The target is the FAD assembly factor SdhE from Hyphomicrobiales: MSHGTTRSSEGMDVRHKKILMRAWHRGVKEMDLMLGRFVDNELDNLTDDELDQLEMLMDQHDRDLMQWFTNELPVPEAFDCPMFHRIKHYHKNFESGLL

The starting binder is a nanobody of 126 residues: EVQLVESGGGVVQPGGSLRLSCAASGFTLSSYVTYWYRQAAGIERELIASIANDGDIYYVKSVKGRFTISRDNSENTMYLQMNSLRAEDTGLYYCAKLRLEGDDDDDYVPGGFLYWGQGTLVTVSS

Predicted complex (target, then binder):
């Protein structure tokens, strides 16, 4: 199973480059895969509002994010947003699923 | 070739109902996460509902309780039942499929990962 981005950052704007770097450099393999694979696949499909939500989610602690994505704890209302569920559903795909 | 074709849009009064259809071809609908998005004039496209492979369903708060997503796997078709429609529901409605690495190796492009239909227009006006 590959680890690390499959994307080239050449020609990418600064916001997208920062998001890509943050997603793949969490320091916890499970979270690198959770956020990094999503971002590799979806970054150019995200609206400004979705990018805002993604950045807000990436500010949270990895332990909290994993507990929410795995349903060990319910996601707090403050983070219960479309982007959270889009990432969660992305990883429930039969062929790509971490969850 | 992957195709998604939306239908069922129209003009309705507030409080009315519509059922949108998304006919899929070129892939098995239940093998992928699929989505409903909408776009009002002057606004970015917004996710409104999604259904995962395992049947897990998400709705945004503004439509939860009013809209119902479903699939008919024998028809390879996804539906959006829209009840209690409001003026703010007016917009172009799209269904979308997640594109995964390897779905079409010759056409793989990082960062371009949803297939979209053409959209169906829903107008809610008094």
């Amino acid at each position: 199973m590959s680890h690390g981005t499959t994307r080239s950052s050449e020609g990418m704007d600064v916001r997208h480059k920062k998001i890509l770097m943050r997603a793949w450099h969490r320091g916890v393999k499970e979270m690198d895969l959770m956020l990094g694979r999503f971002v590799d696949n979806e970054l150019d499909n995200l609206t400004d509002d979705e990018l805002d939500q993604l950045e807000m989610l990436m500010d949270q602690h990895d332990r909290d994010l994993m507990q929410w994505f795995t349903n060990e704890l319910p996601v707090p209302e403050a983070f219960d947003c479309p982007m959270f569920h889009r990432i969660k559903h992305y990883h429930k795909n039969f062929e790509s699923g971490l969850l | 070739e992957v195709q998604l074709v939306e239908s069922g849009g129209g003009v309705v009064q507030p409080g009315g109902s519509l059922r949108l259809s998304c006919a899929a071809s070129g892939f098995t609908l239940s093998s992928y996460v699929t989505y409903w998005y909408r776009q009002a004039a002057g606004i970015e496209r917004e996710l409104i509902a999604s259904i995962a492979n395992d049947g897990d369903i998400y709705y945004v708060k503004s439509v939860k309780g009013r809209f119902t997503i479903s699939r008919d796997n024998s028809e390879n078709t996804m539906y959006l039942q829209m009840n209690s429609l409001r003026a703010e529901d007016t917009g172009l409605y799209y269904c979308a499929k997640l594109r995964l690495e390897g779905d079409d190796d010759d056409d793989y492009v990082p960062g371009g990962f949803l297939y979209w239909g053409q959209g169906t227009l829903v107008t809610v006006s008094s």

The site is mostly helical. The nanobody's CDR1 and CDR2 loops face the target stretch from Pro82 to Asn93, CDR3 reaches target Asn41, Glu42 and Tyr90, and the framework adds contacts, including one to target Arg86. Numbering runs sequentially along each chain and follows no antibody scheme. Every structure and binding effect here is computed, not measured.

## Trial 1: Y108S and L114E

In CDR3, binder Tyr108 grazes target Thr6, while binder Leu114 brushes target Glu42, Asn45 and Arg86. If built, would a variant with Y108S and L114E outbind the starting design?

Result: Most likely, yes, by prediction, and both edits are kept. Binder Ser108 has no lasting contact, but binder Glu114 forms a salt bridge with target Arg86, despite the like charge of target Glu42 nearby. Binder Arg45 also gains contacts with target Asn45 and Thr47. The bridge plausibly helps, though neither edit is tested alone.

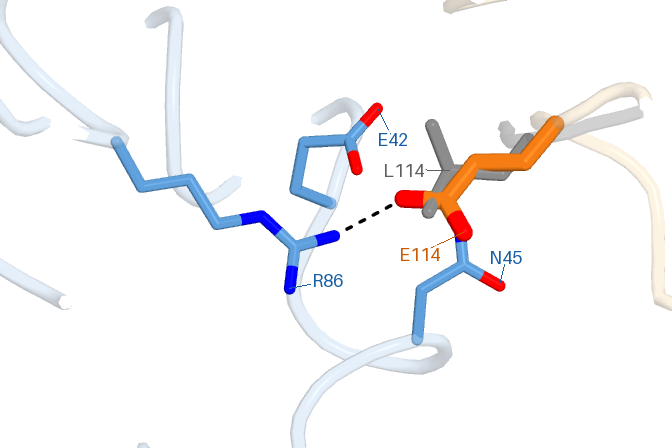
L114E beside target Glu42, Asn45 and Arg86, with the old side chain gray, the new one orange and target residues blue. Only one of the repeated predictions is pictured each time, with dashes for its possible hydrogen bonds; some don't hold up in repeat predictions, and the text doesn't count them.

## Trial 2: D56T

Binder Asp56, in CDR2, hydrogen-bonds to target His89 and makes a salt bridge with target Lys92. Is D56T good or bad for binding?

Result: Bad, with a large predicted loss. No reliable binding pose emerges. Threonine is uncharged and branches near the backbone, so both charge and fit may suffer.

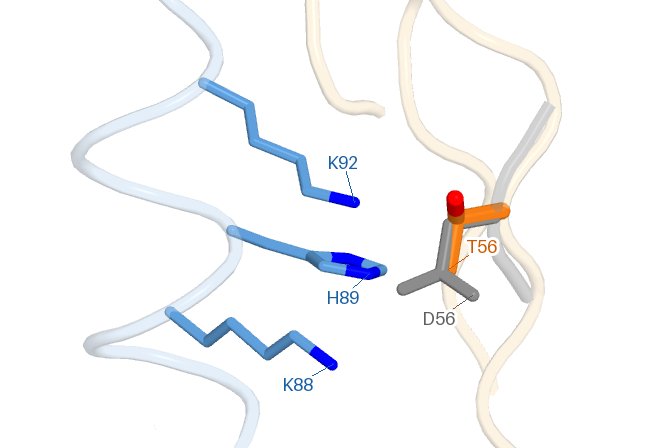
D56T laid onto the earlier pose, with target Lys88, His89 and Lys92.

## Trial 3: N53D and L100F

Binder Asn53, in CDR2, hydrogen-bonds to the backbone of target Lys92, and binder Leu100, in CDR3, rests against target Asn93 and Phe94. Do N53D and L100F push affinity up or down?

Result: Far down, as modelled. The binder's placement becomes uncertain. Aspartate cannot donate a hydrogen bond as asparagine can, and phenylalanine needs more room than leucine, so either could be responsible.

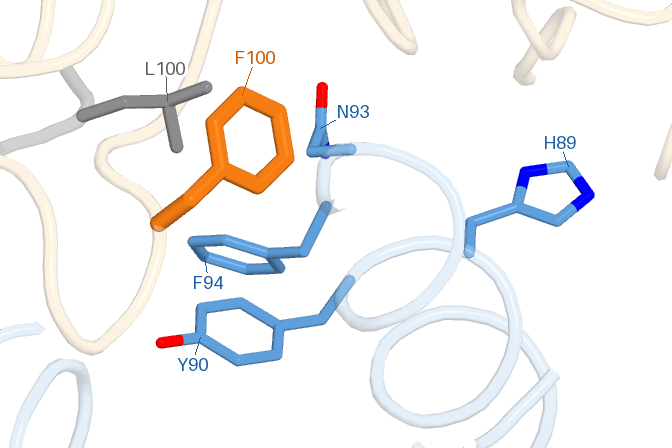
L100F overlaid on the earlier pose, near target Tyr90, Asn93 and Phe94.

## Trial 4: A52Y and G111T

Binder Ala52, in CDR2, sits against target His89, and binder Gly111, in CDR3, skims target Asn45. Should we worry that A52Y and G111T might wreck binding?

Result: Yes, binding is predicted to worsen greatly. No convincing complex forms. Both edits enlarge very small residues, so crowding at either is plausible.

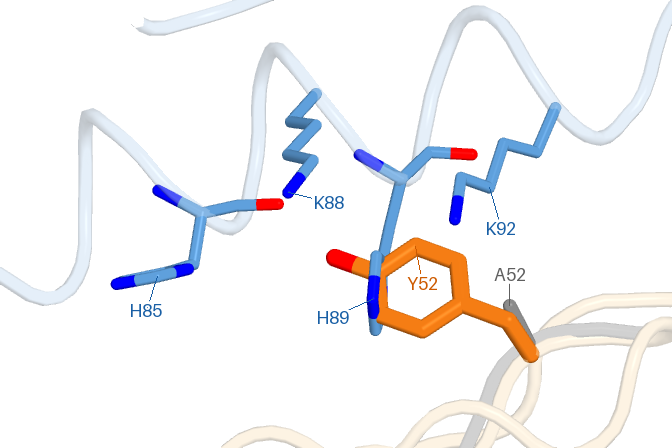
A52Y placed on the earlier pose, among target His85, His89 and Lys92.

## Trial 5: D56Q and Y58W

Binder Asp56 engages target His89 and Lys92, while its CDR2 neighbor Tyr58 lies against target Pro82 and His85. Would D56Q with Y58W beat the best design so far?

Result: Probably not; it is expected to fall far short. Its pose is unresolved. The lost charge, the larger ring or both may be the cause.

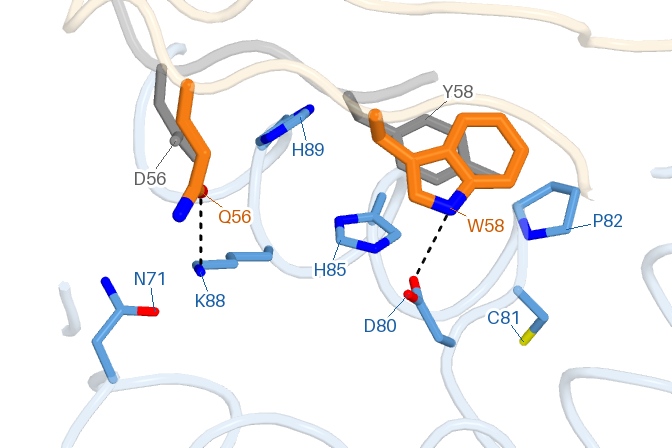
Y58W and D56Q, with target Pro82, His85, Lys88 and His89.

## Trial 6: I51P

Binder Ile51, in CDR2, makes only glancing contact with target His89. Good or bad for binding: I51P?

Result: Very bad, by prediction. The binder cannot be placed with confidence. Proline restricts the backbone and removes its amide hydrogen, which may distort the segment carrying binder Ser50 and Ala52.

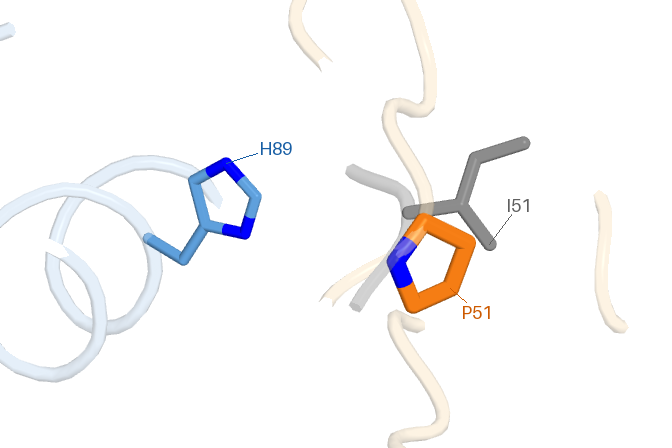
I51P superimposed on the earlier pose, beside target His89.

## Trial 7: S50I and N53F

In CDR2, binder Ser50 hydrogen-bonds to target His89, and binder Asn53 to the backbone of target Lys92. Which way do S50I and N53F move affinity?

Result: Neither way, it seems; predicted binding is about the same, and the edits are not kept. Binder Ile50 now leans on target His85 and His89, and binder Phe53 on target Lys92. New packing may offset the lost hydrogen bonds.

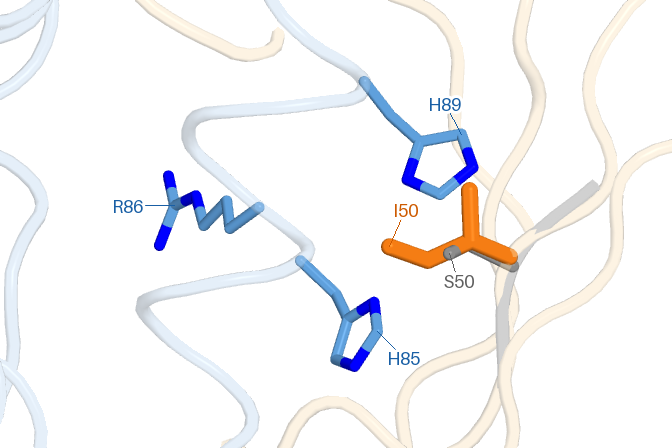
S50I with target His85, Arg86 and His89.

## Trial 8: S50Y

Binder Ser50 therefore still offers its hydroxyl to target His89. Is there reason to fear for binding with S50Y?

Result: Yes, computed binding is far worse. No dependable pose is found. Since isoleucine is accommodated here alongside N53F, the long, rigid tyrosine may simply not fit.

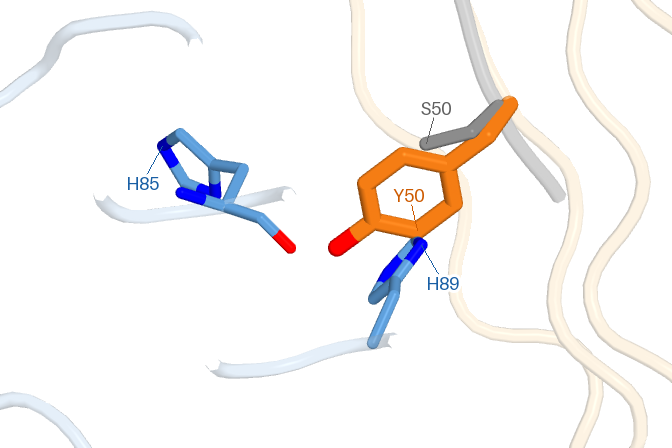
S50Y laid onto the earlier pose, next to target His85 and His89.

## Trial 9: Y32K

Binder Tyr32, in CDR1, only just reaches target Asn93. Would a Y32K variant bind better than the best design so far?

Result: Most likely, yes; modelled binding improves, and Y32K is carried forward. The lysine's contact is just as faint, but binder Ala52 now meets target Lys92, and binder Leu98 meets target Phe94. The benefit may be indirect, through how the neighboring loops settle.

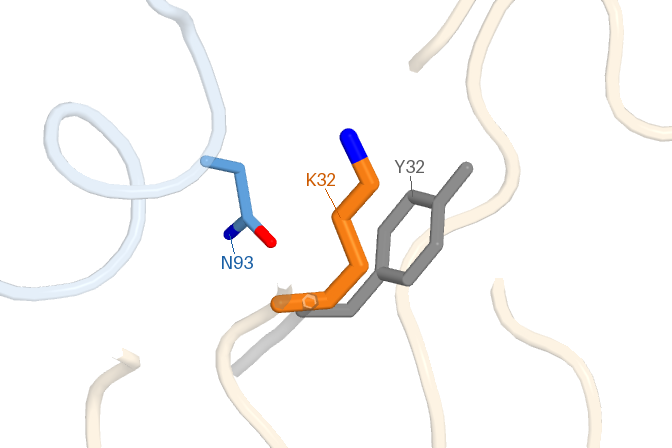
Y32K beside target Asn93.

## Trial 10: D56S and L100D

Binder Asp56 pairs with target His89 and Lys92, and binder Leu100 lies against target Asn93 and Phe94. Are D56S and L100D good or bad for binding?

Result: Bad, the prediction says. Binder Ser56 hydrogen-bonds to both old partners but cannot form the salt bridge, and binder Asp100 merely grazes target Phe94. New backbone hydrogen bonds from binder Gly111 and Gly112 apparently do not compensate. The missing bridge is a likely cost, though it is not isolated here.

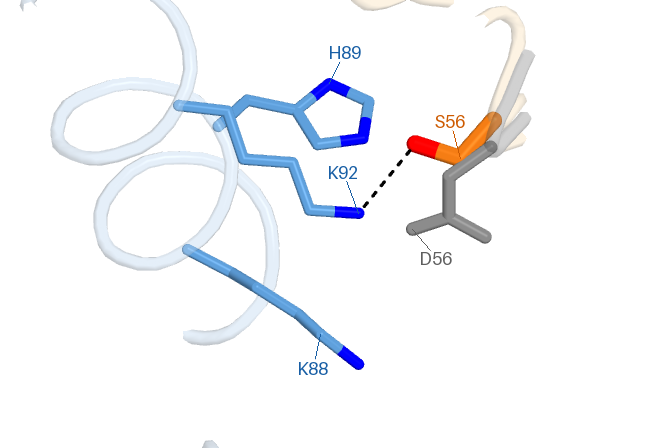
D56S with target Lys88, His89 and Lys92.

## Trial 11: I57T

Binder Ile57, in CDR2, lightly brushes target His89. Does I57T push affinity up or down?

Result: Down, as computed. Threonine keeps that faint contact, while binder Leu98 leaves target Phe94 and binder Gly112 gains a backbone hydrogen bond to target Asn41. These contacts do not clearly explain the loss.

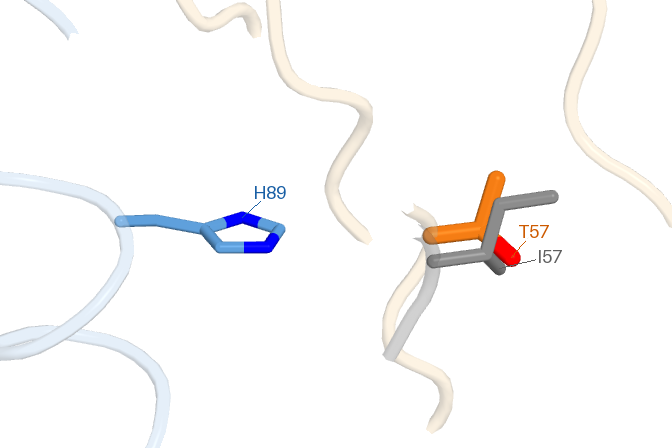
I57T beside target His89.

## Trial 12: V33Y and S50G

Binder Val33, in CDR1, nestles among target His89, Lys92 and Asn93, and its backbone hydrogen-bonds to that asparagine. Binder Ser50 bonds to the same histidine. Should we worry about V33Y with S50G?

Result: Yes, binding is predicted to fall sharply. The complex has no trustworthy arrangement. Tyrosine may overfill the valine's space, and glycine gives up a side-chain contact; their effects cannot be separated.

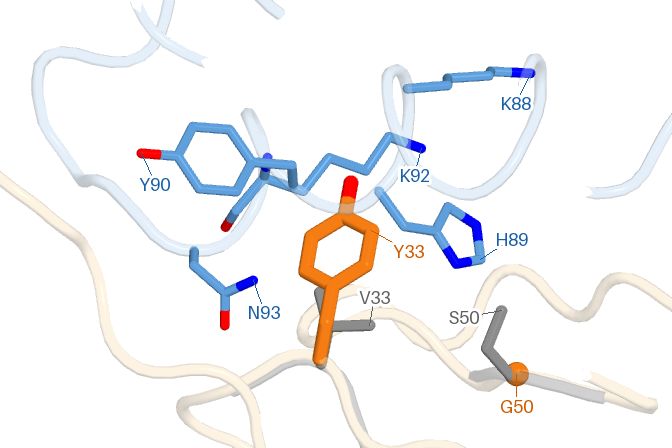
V33Y and S50G overlaid on the earlier pose, with target His89, Lys92 and Asn93.

## Trial 13: F113D

Binder Phe113, in CDR3, now only skims target Glu42 and Asn45. If built, would F113D beat the best design so far?

Result: Probably not; predicted binding is far weaker. No clear pose emerges. The light contacts explain little, though aspartate may be repelled by target Glu42, or the ring may support its own loop.

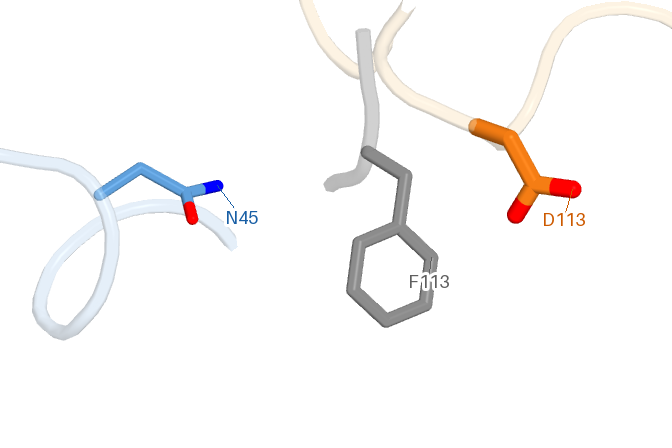
F113D near target Asn45.

## Trial 14: V33M

Binder Val33 still fits against target His89, Lys92 and Asn93. Good or bad for binding: V33M?

Result: Bad, by a wide predicted margin. The binder's position is left in doubt. Methionine is also nonpolar, so the valine's short, branched shape is probably what suits this spot.

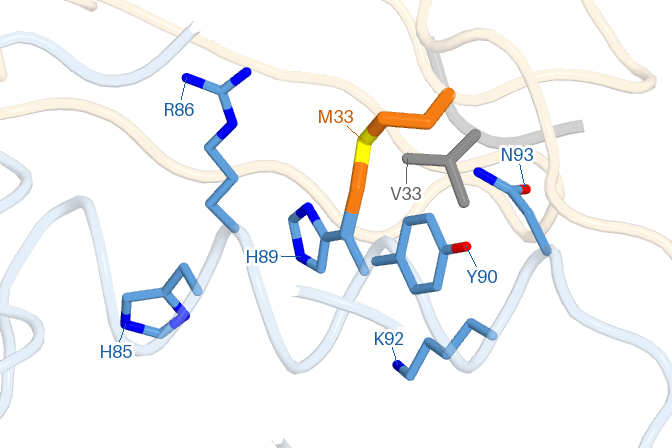
V33M among target His89, Tyr90, Lys92 and Asn93.

## Trial 15: L98M

Binder Leu98, in CDR3, tucks against target Tyr90, Asn93 and Phe94. Does L98M raise or lower affinity?

Result: It lowers the modelled affinity. Methionine retains target Tyr90 and reaches target Glu42, but gives up the other two partners. Branched leucine seems the better match for this partly aromatic patch.

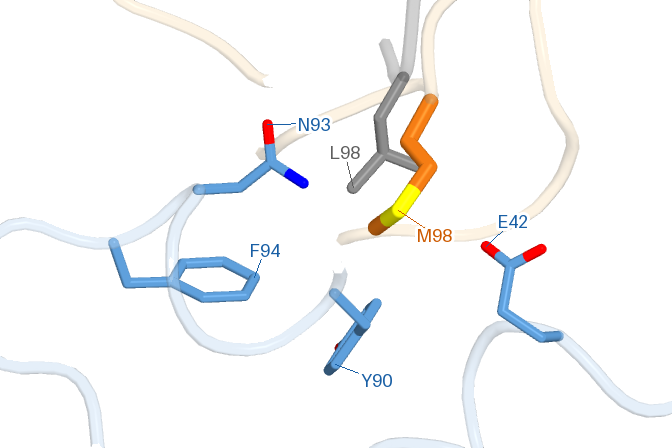
L98M with target Glu42, Tyr90, Asn93 and Phe94.

## Trial 16: Y58L

Binder Tyr58 rests on target Pro82 and His85. Need we worry that Y58L will spoil binding?

Result: Yes, a large drop is predicted. There is no credible pose to inspect. Flat aromatic rings often stack well on proline and histidine, which leucine probably cannot imitate.

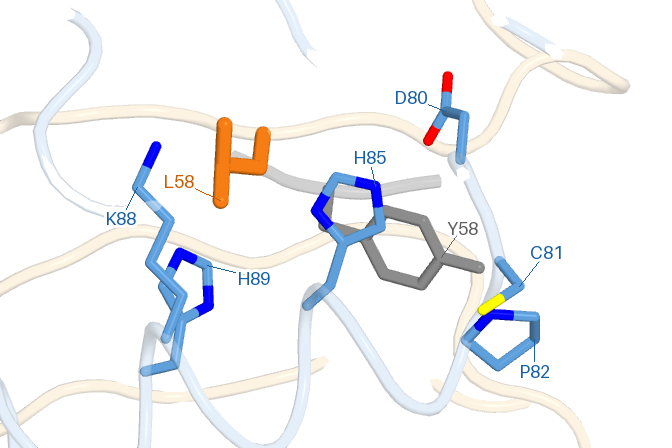
Y58L near target Pro82, His85 and His89.

## Trial 17: V33D and Y35F

Binder Val33 contacts target His89, Lys92 and Asn93, and binder Tyr35, also in CDR1, hydrogen-bonds to target Asn93. Would V33D with Y35F outbind the best design so far?

Result: Probably not; it is computed to fall far behind. No well-defined complex appears. Burying a charge, losing the tyrosine hydroxyl or both could account for this.

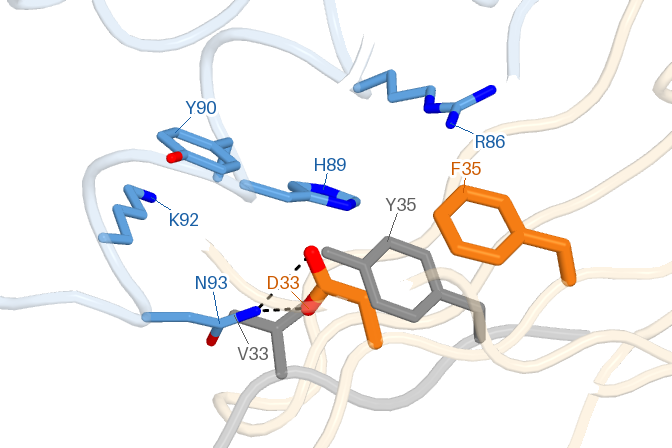
V33D and Y35F with target His89, Tyr90, Lys92 and Asn93.

## Trial 18: L100D and E114D

Binder Leu100 contacts target Asn93 and Phe94, while binder Glu114 bridges to target Arg86 close to target Glu42. Are L100D and E114D good or bad for binding?

Result: Good, by prediction, and both are kept. Binder Asp100 only brushes target Phe94. Binder Asp114 has no persistent contact, losing both the bridge and the like-charge approach, and binder Phe113 now lies against target Arg86. Reduced repulsion and new packing may explain the gain, but neither edit can be credited alone.

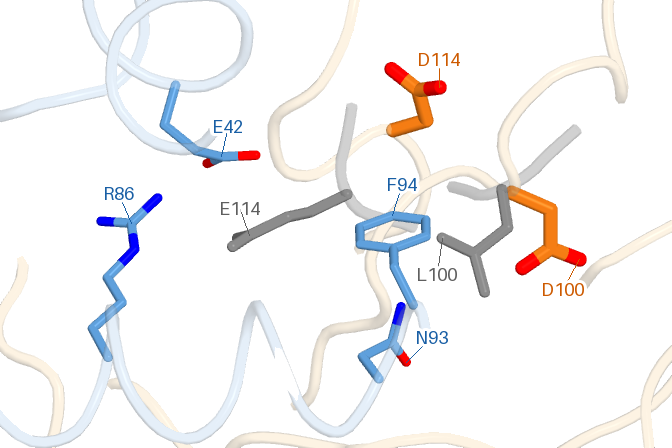
L100D and E114D with target Glu42, Arg86, Asn93 and Phe94.

## What this target wants

The best design overall comes from trial 18 and carries Y32K, L100D, Y108S and L114D relative to the start: EVQLVESGGGVVQPGGSLRLSCAASGFTLSSKVTYWYRQAAGIERELIASIANDGDIYYVKSVKGRFTISRDNSENTMYLQMNSLRAEDTGLYYCAKLRDEGDDDDDSVPGGFDYWGQGTLVTVSS

It is predicted to bind far better than the starting design, with moderate confidence in the modelled interface.

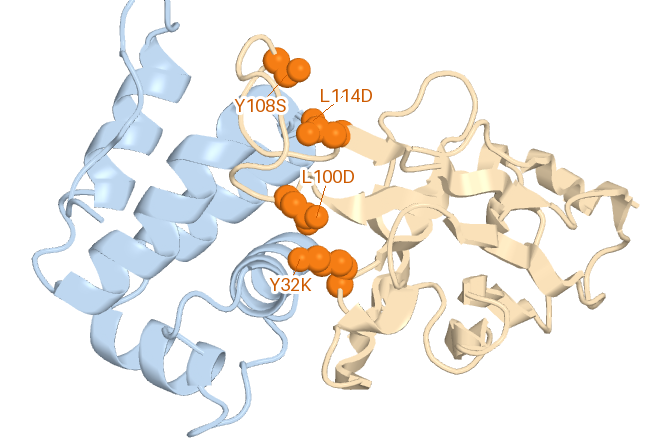
The whole final complex, with the target pale blue, the binder pale orange and side chains that differ from the start as orange spheres.

The predictions favor preserving the contacts along target Pro82 to Phe94. On the binder, that means compact Val33, small Ala52, aromatic Tyr58 and branched Leu98, with negatively charged Asp56 joining Asp54 at target Lys92. Binder Phe113 is also worth keeping. Binder Ser50 and Asn53 supply hydrogen bonds, although isoleucine and phenylalanine together do about as well.

The predicted gains come from outside that core, at binder positions 32, 100, 108 and 114, where polar or charged side chains replace tyrosine and leucine; only Y32K is shown to help alone. A faint contact does not make a position free to change, as binder Ile51, Ile57 and Phe113 illustrate. On the binder, the predictions argue against extra bulk at 33, tyrosine at 50, proline at 51, losing the charge at 56 and removing the rings at 58 or 113.